Engineer: This site on an ABM domain-containing protein from Alphaproteobacteria mixes charged side chains with nonpolar patches across a helix, a loop and a strand. How does a 69-residue minibinder cover the nonpolar parts without stranding the charges?

The target sequence: MAIMMISDVAGQSVEGYERVLETVQPHYADAQGFLMHSAHATEGGWRIVEVWESREDAGRFFAQHVAPNLPKGIQPKARFESLHTLVRR

The starting binder: DEEIRELIVKLLEGPSPERVTREDAKRIYRALNPDGDPSLMDDMSREELIHFLRFMFPPELEEIVKELQ

Co-folded model of the target and the binder:
């Protein structure tokens, strides 16, 4: 059952987000369970919203590719919601 | 378990991977997610496991620390 990940990244800037994305983005094509990535600015930083086939798949990708490339002192806080329904193009 | 409590506190205190072993990380995962499949952790390095746990379980880790006080 697919899950929605909502990750609040306090203190992240647009430049910081884009630098991480440049490094991480090539890995999405082969990422087990990856379905969608989106992001937008918040008052306190950035918010990432992703959809994955499992929470474990999201965690694996974060640990392997995202965490090593985060700016020092930036620590995302994520929560996960089970999706009853996912409709995609 | 008090040993698991101490391991979780070490995990939360910072990025010191030498303090949390691979086996310790697996013990934490099994304690926090007894219905989960731990085999996915076999392909991760120790550092990756630490990042994985801190990302996957932040609310559960906070609740365990509160309960241990």
């Amino acid at each position: 059952m697919a899950i929605m990940m909502i990750s609040d990244v306090a203190g992240q800037s647009v430049e910081g987000y884009e630098r991480v994305l440049e490094t991480v983005q090539p890995h999405y094509a082969d990422a087990q369970g990856f379905l969608m990535h989106s992001a937008h600015a918040t008052e306190g930083g950035w918010r990432i919203v992703e959809v994955w086939e499992s929470r474990e798949d999201a965690g694996r990708f974060f640990a392997q590719h995202v965490a090593p490339n985060l700016p020092k002192g930036i620590q995302p806080k994520a929560r996960f919601e089970s999706l009853h329904t996912l409709v995609r193009r | 378990d008090e040993e698991i409590r101490e391991l979780i506190v070490k995990l939360l205190e910072g990025p010191s991977p030498e303090r949390v072993t691979r086996e310790d990380a697996k013990r934490i995962y099994r304690a926090l997610n007894p219905d989960g499949d731990p085999s996915l952790m076999d392909d991760m390095s120790r550092e990756e496991l630490i990042h994985f746990l801190r990302f996957m379980f932040p609310p559960e880790l906070e609740e365990i620390v509160k309960e241990l006080q």

Analyst: All structures and binding effects here are computational predictions, with no experimental measurement behind them. Initially, binder Tyr29 and Asn33 hydrogen-bond to target Glu56, while the binder's fourth helix supplies most of the packing. Every mutation is in the binder, and each design is compared with the running best.

Engineer: Tell me if Glu48Asp, Phe52Ala, Phe55Leu and Glu60Gly together compromise binding.

Analyst: Yes, predicted binding is severely compromised, so the start remains the running best. All four lie in the fourth helix. Binder Phe52 covered target Glu56, Gly59 and Arg60, while binder Phe55 reached a nonpolar patch including target Met5, Phe62 and Phe80. Shrinking both rings may cost packing, but no reliable pose emerges to confirm it.

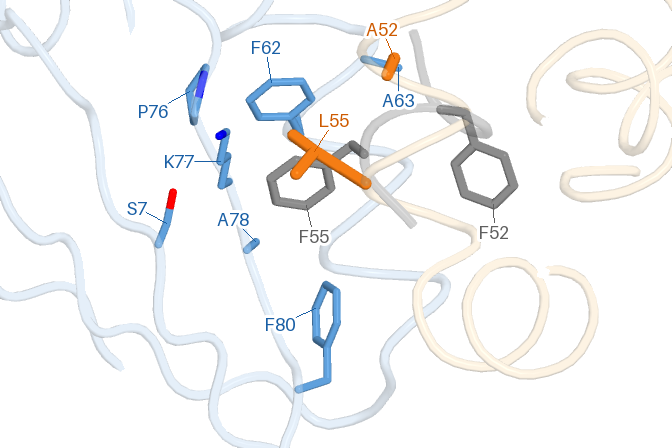
Phe55Leu and Phe52Ala near target Phe62, Ala63 and Phe80, with old side chains gray, new ones orange and target residues blue. In every panel, a dashed line is a polar contact in that particular model; some don't hold up in repeat predictions, and the text doesn't count them.

Engineer: Does the Leu40Glu, Arg54Ser, Phe55Met, Glu60Leu variant show enhanced affinity over the running best?

Analyst: No, predicted affinity is diminished, and it is dropped. Binder Leu40, in the third helix, lay against target Glu56 and Arg60, where a new acid could meet repulsion as well as attraction. The pose is too uncertain to single out any mutation.

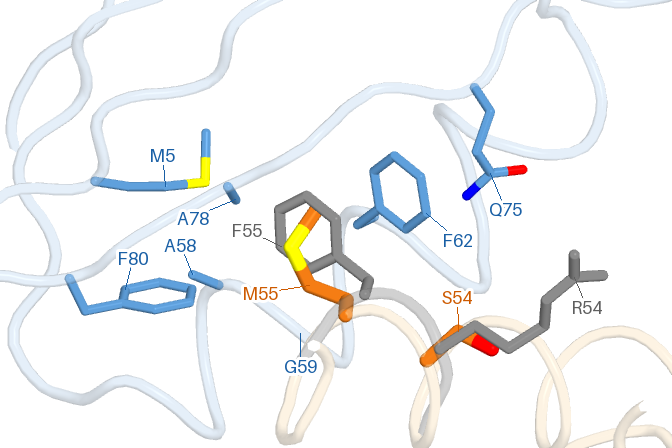
Phe55Met and Arg54Ser near target Met5, Phe62, Gln75 and Phe80.

Engineer: After Leu40Met alone, does binding go down?

Analyst: No, it is predicted to stay about level, so leucine stays. Methionine rests on the same target Glu56 and Arg60, suggesting that either nonpolar chain can cover their hydrocarbon stems.

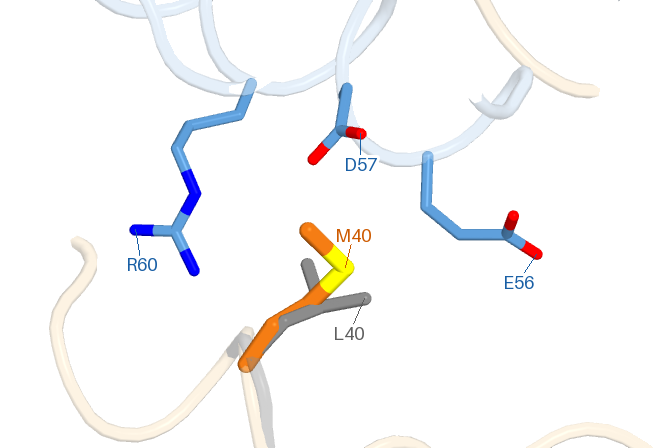
Leu40Met beside target Glu56, Asp57 and Arg60.

Engineer: Tell me if Met56Ala compromises binding.

Analyst: It doesn't; it strengthens predicted binding and becomes the running best. This fourth-helix residue gives up packing against target Arg55, Glu56 and Gly59 but keeps its backbone hydrogen bond to target Arg55. Binder Glu60, which only grazed that arginine, now forms a salt bridge with it. Perhaps the smaller side chain lets the helix settle better.

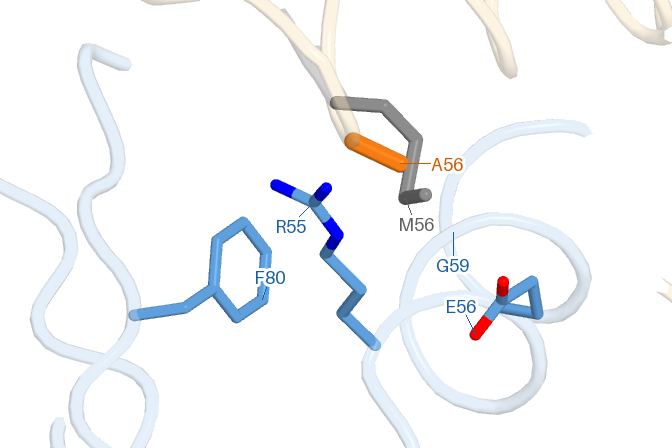
Met56Ala beside target Arg55, Glu56, Gly59 and Phe80.

Engineer: Does Glu60Ala enhance affinity over the running best?

Analyst: No, the computed affinity falls, and glutamate is retained. Alanine loses the salt bridge to target Arg55 and makes no lasting contact, so the charge pair probably contributes.

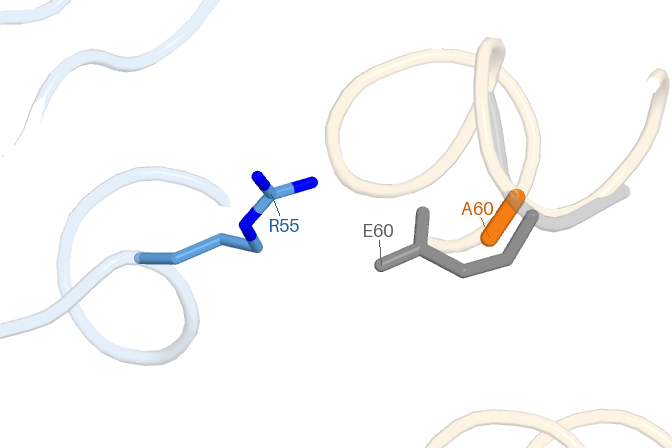
Glu60Ala near target Arg55.

Engineer: With Asn33Pro, Glu48Asp, Phe55Ile and Glu60Tyr, does binding go down?

Analyst: Yes, steeply in the prediction, and none is kept. Proline cannot supply the side-chain hydrogen bond from the binder's loop to target Glu56, and tyrosine lacks the charge to pair with target Arg55. Either could matter, but there is no dependable pose.

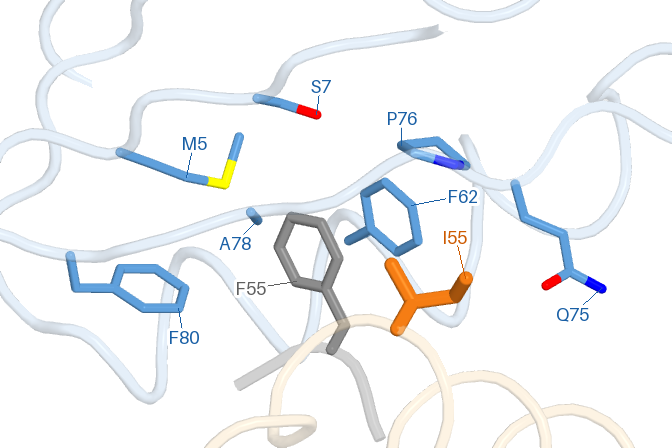
Phe55Ile near target Met5, Phe62, Ala78 and Phe80.

Engineer: Tell me if Phe57Leu compromises binding.

Analyst: Yes, modelled binding suffers badly, so phenylalanine stays. Its ring, in the fourth helix, lay against target Arg55 and Glu56; with leucine, no convincing pose is found. A flat aromatic face may suit the arginine, or it may support the binder's own fold.

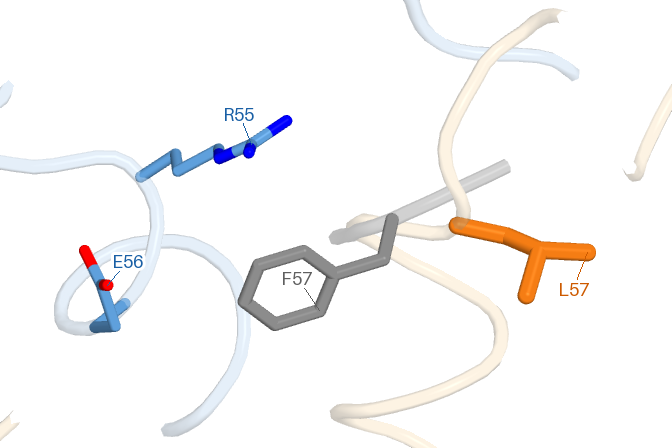
Phe57Leu near target Arg55 and Glu56, with the variant laid onto the earlier design's pose.

Engineer: Does the Pro59Glu variant show enhanced affinity?

Analyst: Yes, predicted affinity is enhanced, making it the running best. Neither residue touches the target consistently, so contacts don't explain this. Replacing proline restores a backbone NH and might help the fourth helix.

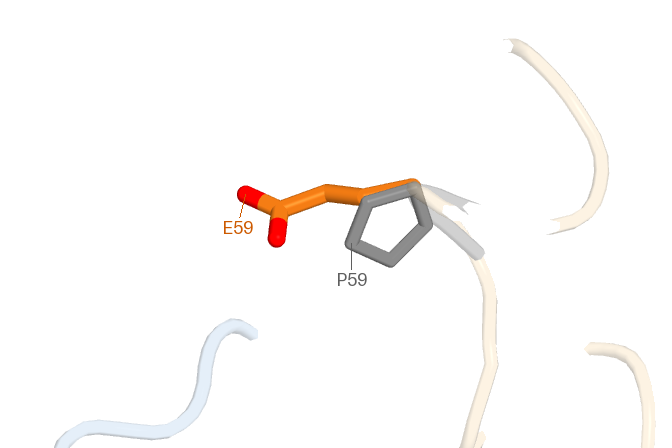
Pro59Glu, with no target residue close enough to be drawn.

Engineer: After Leu40Ile and Pro58Tyr, does binding go down?

Analyst: No, it is predicted to go up, and both carry forward. Binder Ile40 still covers target Glu56 and Arg60. In the fourth helix, binder Pro58 only brushed target Ala78, whereas tyrosine lies against Lys77 on the target's strand, and binder Glu59 now reaches target Arg79. Better strand coverage is a plausible reason, though the two mutations share the credit.

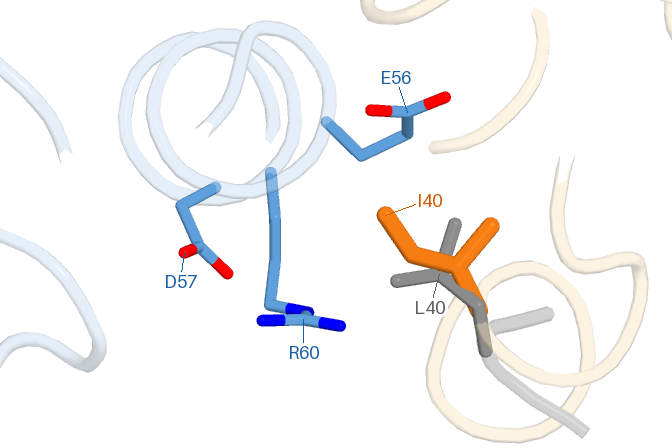
Leu40Ile beside target Glu56, Asp57 and Arg60.

Engineer: Tell me if Pro15Glu, Ser16Gly, Arg54Lys and Leu61Ile compromise binding.

Analyst: They don't; predicted binding strengthens, and this becomes the running best. In the fourth helix, binder Lys54 settles against Gln75 in the target's loop, which arginine hardly reached. The other three make no persistent target contact, although indirect effects remain possible.

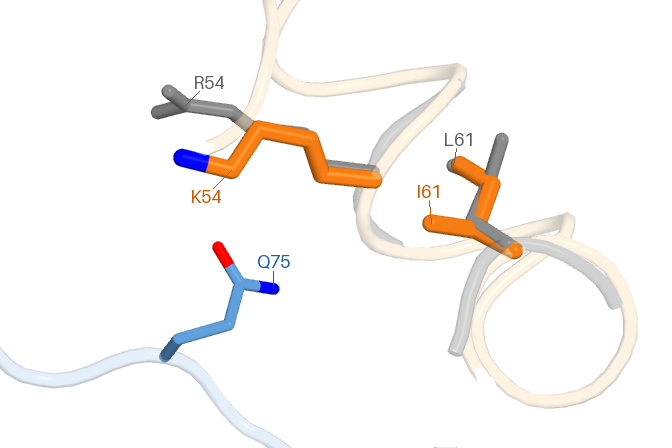
Arg54Lys and Leu61Ile, shown with target Gln75.

Engineer: Does Arg19Glu with Asp43Gly enhance affinity?

Analyst: No, expected affinity is comparable, and neither is adopted. Binder position 19 is in a loop off the interface. In the third helix, binder Asp43 had a backbone hydrogen bond to target Gln64, which glycine merely skims, so that bond looks dispensable.

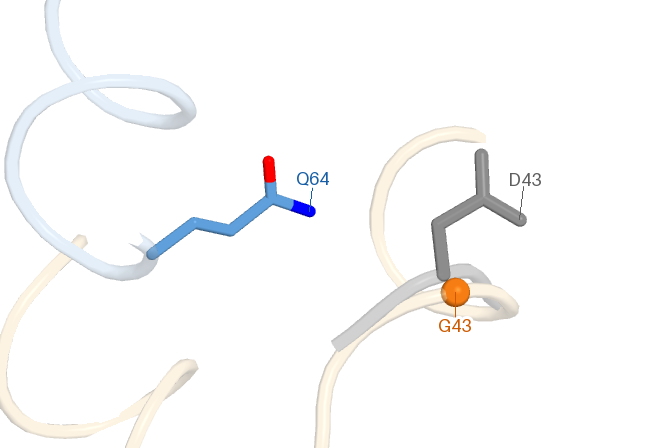
Asp43Gly near target Gln64.

Engineer: With Phe52Leu, Phe55Trp, Phe57Tyr and Glu59Arg, does binding go down?

Analyst: Yes, sharply by prediction, so the running best stands. Binder Trp55 touches more of the nonpolar patch, and binder Tyr57 hydrogen-bonds to target Glu56. However, that glutamate loses its contacts with binder positions 33 and 52. Binder Arg59 pairs with target Glu81 but sits near the like charge of target Arg79. The added contacts apparently fail to repay these costs.

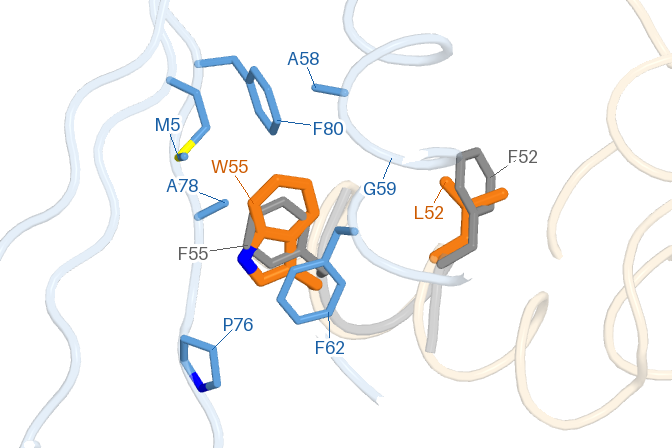
Phe55Trp and Phe52Leu near target Met5, Gly59, Phe62 and Phe80.

Engineer: Tell me if Gly36His, Phe52Asn, Phe55Asn and Glu59Trp compromise binding.

Analyst: Yes, computed binding is heavily compromised, and the design is discarded. Two packing rings become polar amides, while bulk is added in a binder loop near target Glu56 and at the position facing target Arg79. Without a trustworthy pose, the cause is unresolved.

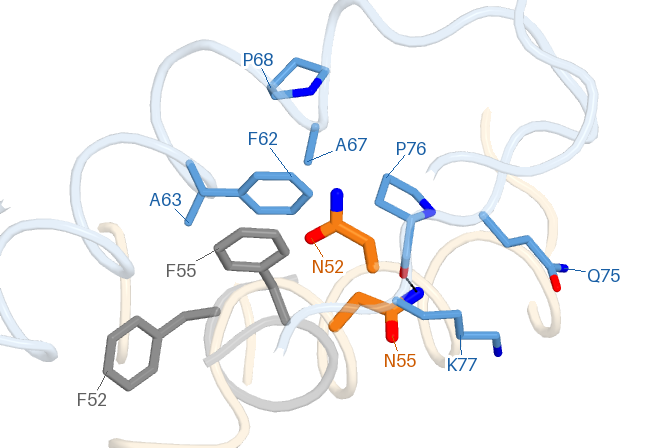
Phe55Asn and Phe52Asn near target Phe62, Ala63, Ala67 and Pro76.

Engineer: Does His51Asn enhance affinity over the running best?

Analyst: No, it is predicted to be comparable, so histidine remains. Both side chains reach from the fourth helix to target Ala63 and Ala67, suggesting that these small residues don't require a ring.

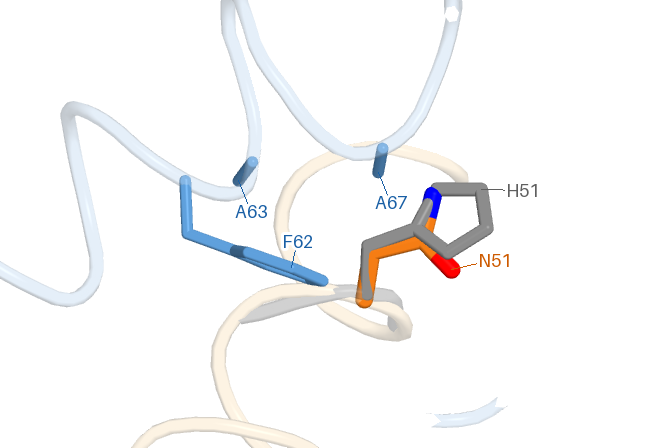
His51Asn beside target Phe62, Ala63 and Ala67.

Engineer: After Asp1Ser, Lys26Glu, Ile28Val and Phe55Gly, does binding go down?

Analyst: No, predicted binding goes up instead, and all four join the running best. The first three, at the binder's N-terminus and in its second helix, are off the interface. Glycine gives up nearly all the ring's packing, yet binder Glu59 gains a backbone-to-backbone hydrogen bond with target Ala78, and binder Lys54 now hydrogen-bonds to target Gln75. Removing the side chain may let the backbone approach the strand, though no design isolates that mutation.

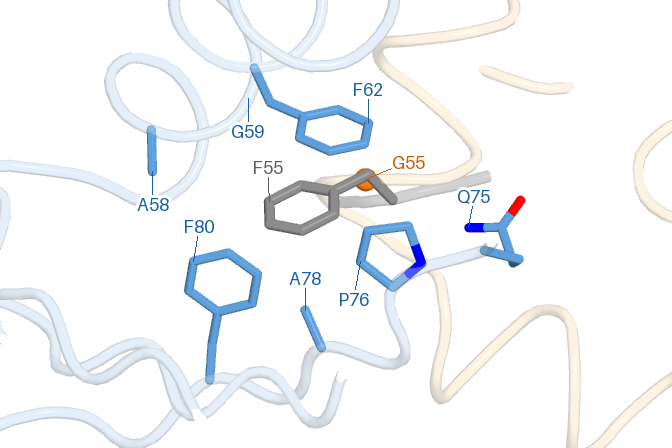
Phe55Gly near target Phe62, Gln75, Ala78 and Phe80.

Engineer: Tell me if His51Asp compromises binding.

Analyst: No, modelled binding is intact but no better, so histidine stays. Aspartate still meets target Ala63 and Ala67; this spot seems to tolerate even a charge.

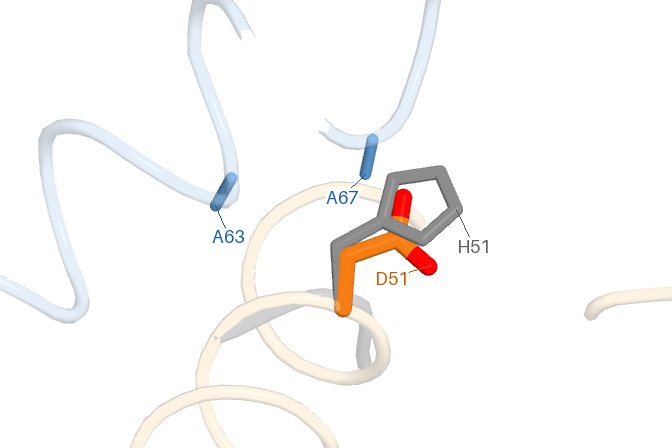
His51Asp beside target Ala63 and Ala67.

Engineer: Does the Glu48Gln, Leu49Ile, His51Ala, Tyr58His variant show enhanced affinity?

Analyst: No, predicted affinity is greatly diminished, and it is set aside. Contacts at binder positions 48 and 49 are unchanged, but binder Ala51 no longer reaches target Ala67, and binder His58 keeps target Lys77 while losing Gln75. The hydrogen bonds to target Gln75 and Ala78 also vanish, suggesting a looser hold on the loop and strand.

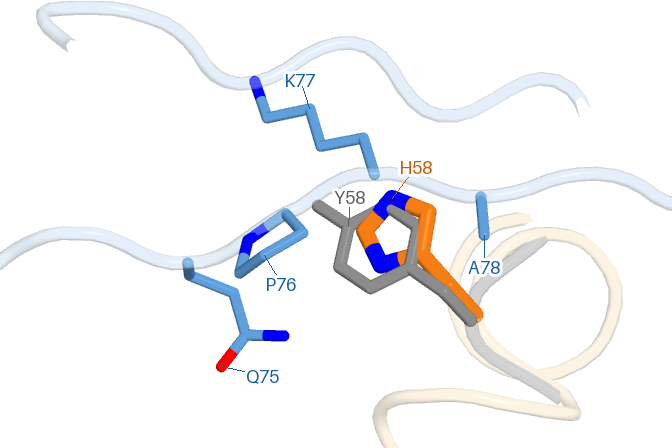
Tyr58His near target Gln75, Pro76, Lys77 and Ala78.

Engineer: With Ile40Val, Met44Phe, Phe57Ser and Glu59Arg, does binding go down?

Analyst: Yes, the predicted drop is large, and the running best is unchanged. The binder adopts a different pose. Its position 40 leaves target Glu56 and Arg60, and its loop residue 44 moves from target Arg60 to Phe62 and Ala63. Binder Ser57 and Arg59 lose hold of target Arg55 and the strand, respectively. Several anchors go together, so blame cannot be divided.

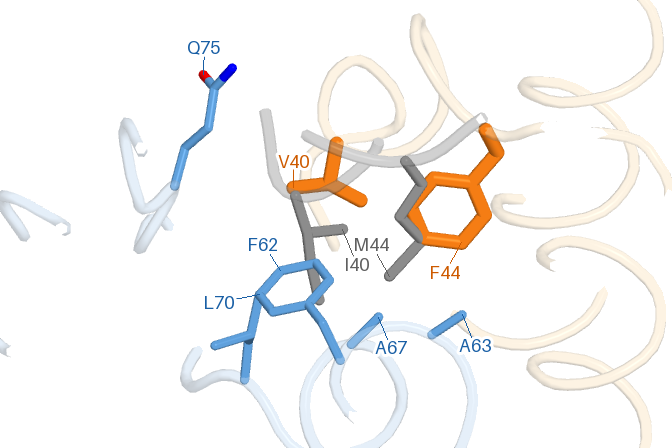
Ile40Val and Met44Phe near target Phe62, Ala63, Leu70 and Gln75, with the old binder laid onto the new pose.

Engineer: Which design is best overall?

Analyst: The one that introduced Asp1Ser, Lys26Glu, Ile28Val and Phe55Gly. It also inherits Met56Ala, Pro59Glu, Leu40Ile, Pro58Tyr, Pro15Glu, Ser16Gly, Arg54Lys and Leu61Ile. It is predicted to bind far better than the start, with a confidently modelled interface.

Its sequence: SEEIRELIVKLLEGEGPERVTREDAERVYRALNPDGDPSIMDDMSREELIHFLKGAFYEEIEEIVKELQ

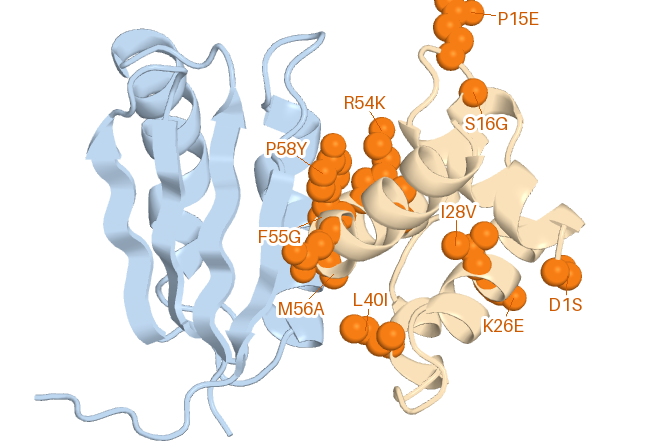
The whole final complex, with the target pale blue, the binder pale orange and side chains that differ from the start as orange spheres.

Engineer: So what does this target want from a binder?

Analyst: The predictions favor surrounding target Arg55 with the binder's aromatic Phe57, acidic Glu60 and small Ala56, whose backbone supplies a hydrogen bond. Single mutations support all three choices. Along the target's helix, they favor nonpolar cover for Glu56 and Arg60 from binder Ile40, Met44 and Phe52, plus a hydrogen bond from binder Asn33. Binder position 51 accepts histidine, asparagine or aspartate.

At the target's loop and strand, they favor binder Lys54 bonding to target Gln75, binder Tyr58 resting on target Gln75 and Lys77, and binder Glu59 lying against target Arg79 with its backbone bonded to target Ala78. Glycine at binder position 55 accompanies that arrangement, so the nonpolar patch apparently need not be filled.

Avoid leucine at binder position 57, proline at 59 and loss of the acid at 60. Replacing binder Phe52 or putting arginine at 59 also looks unfavorable, though those mutations appear only in combinations.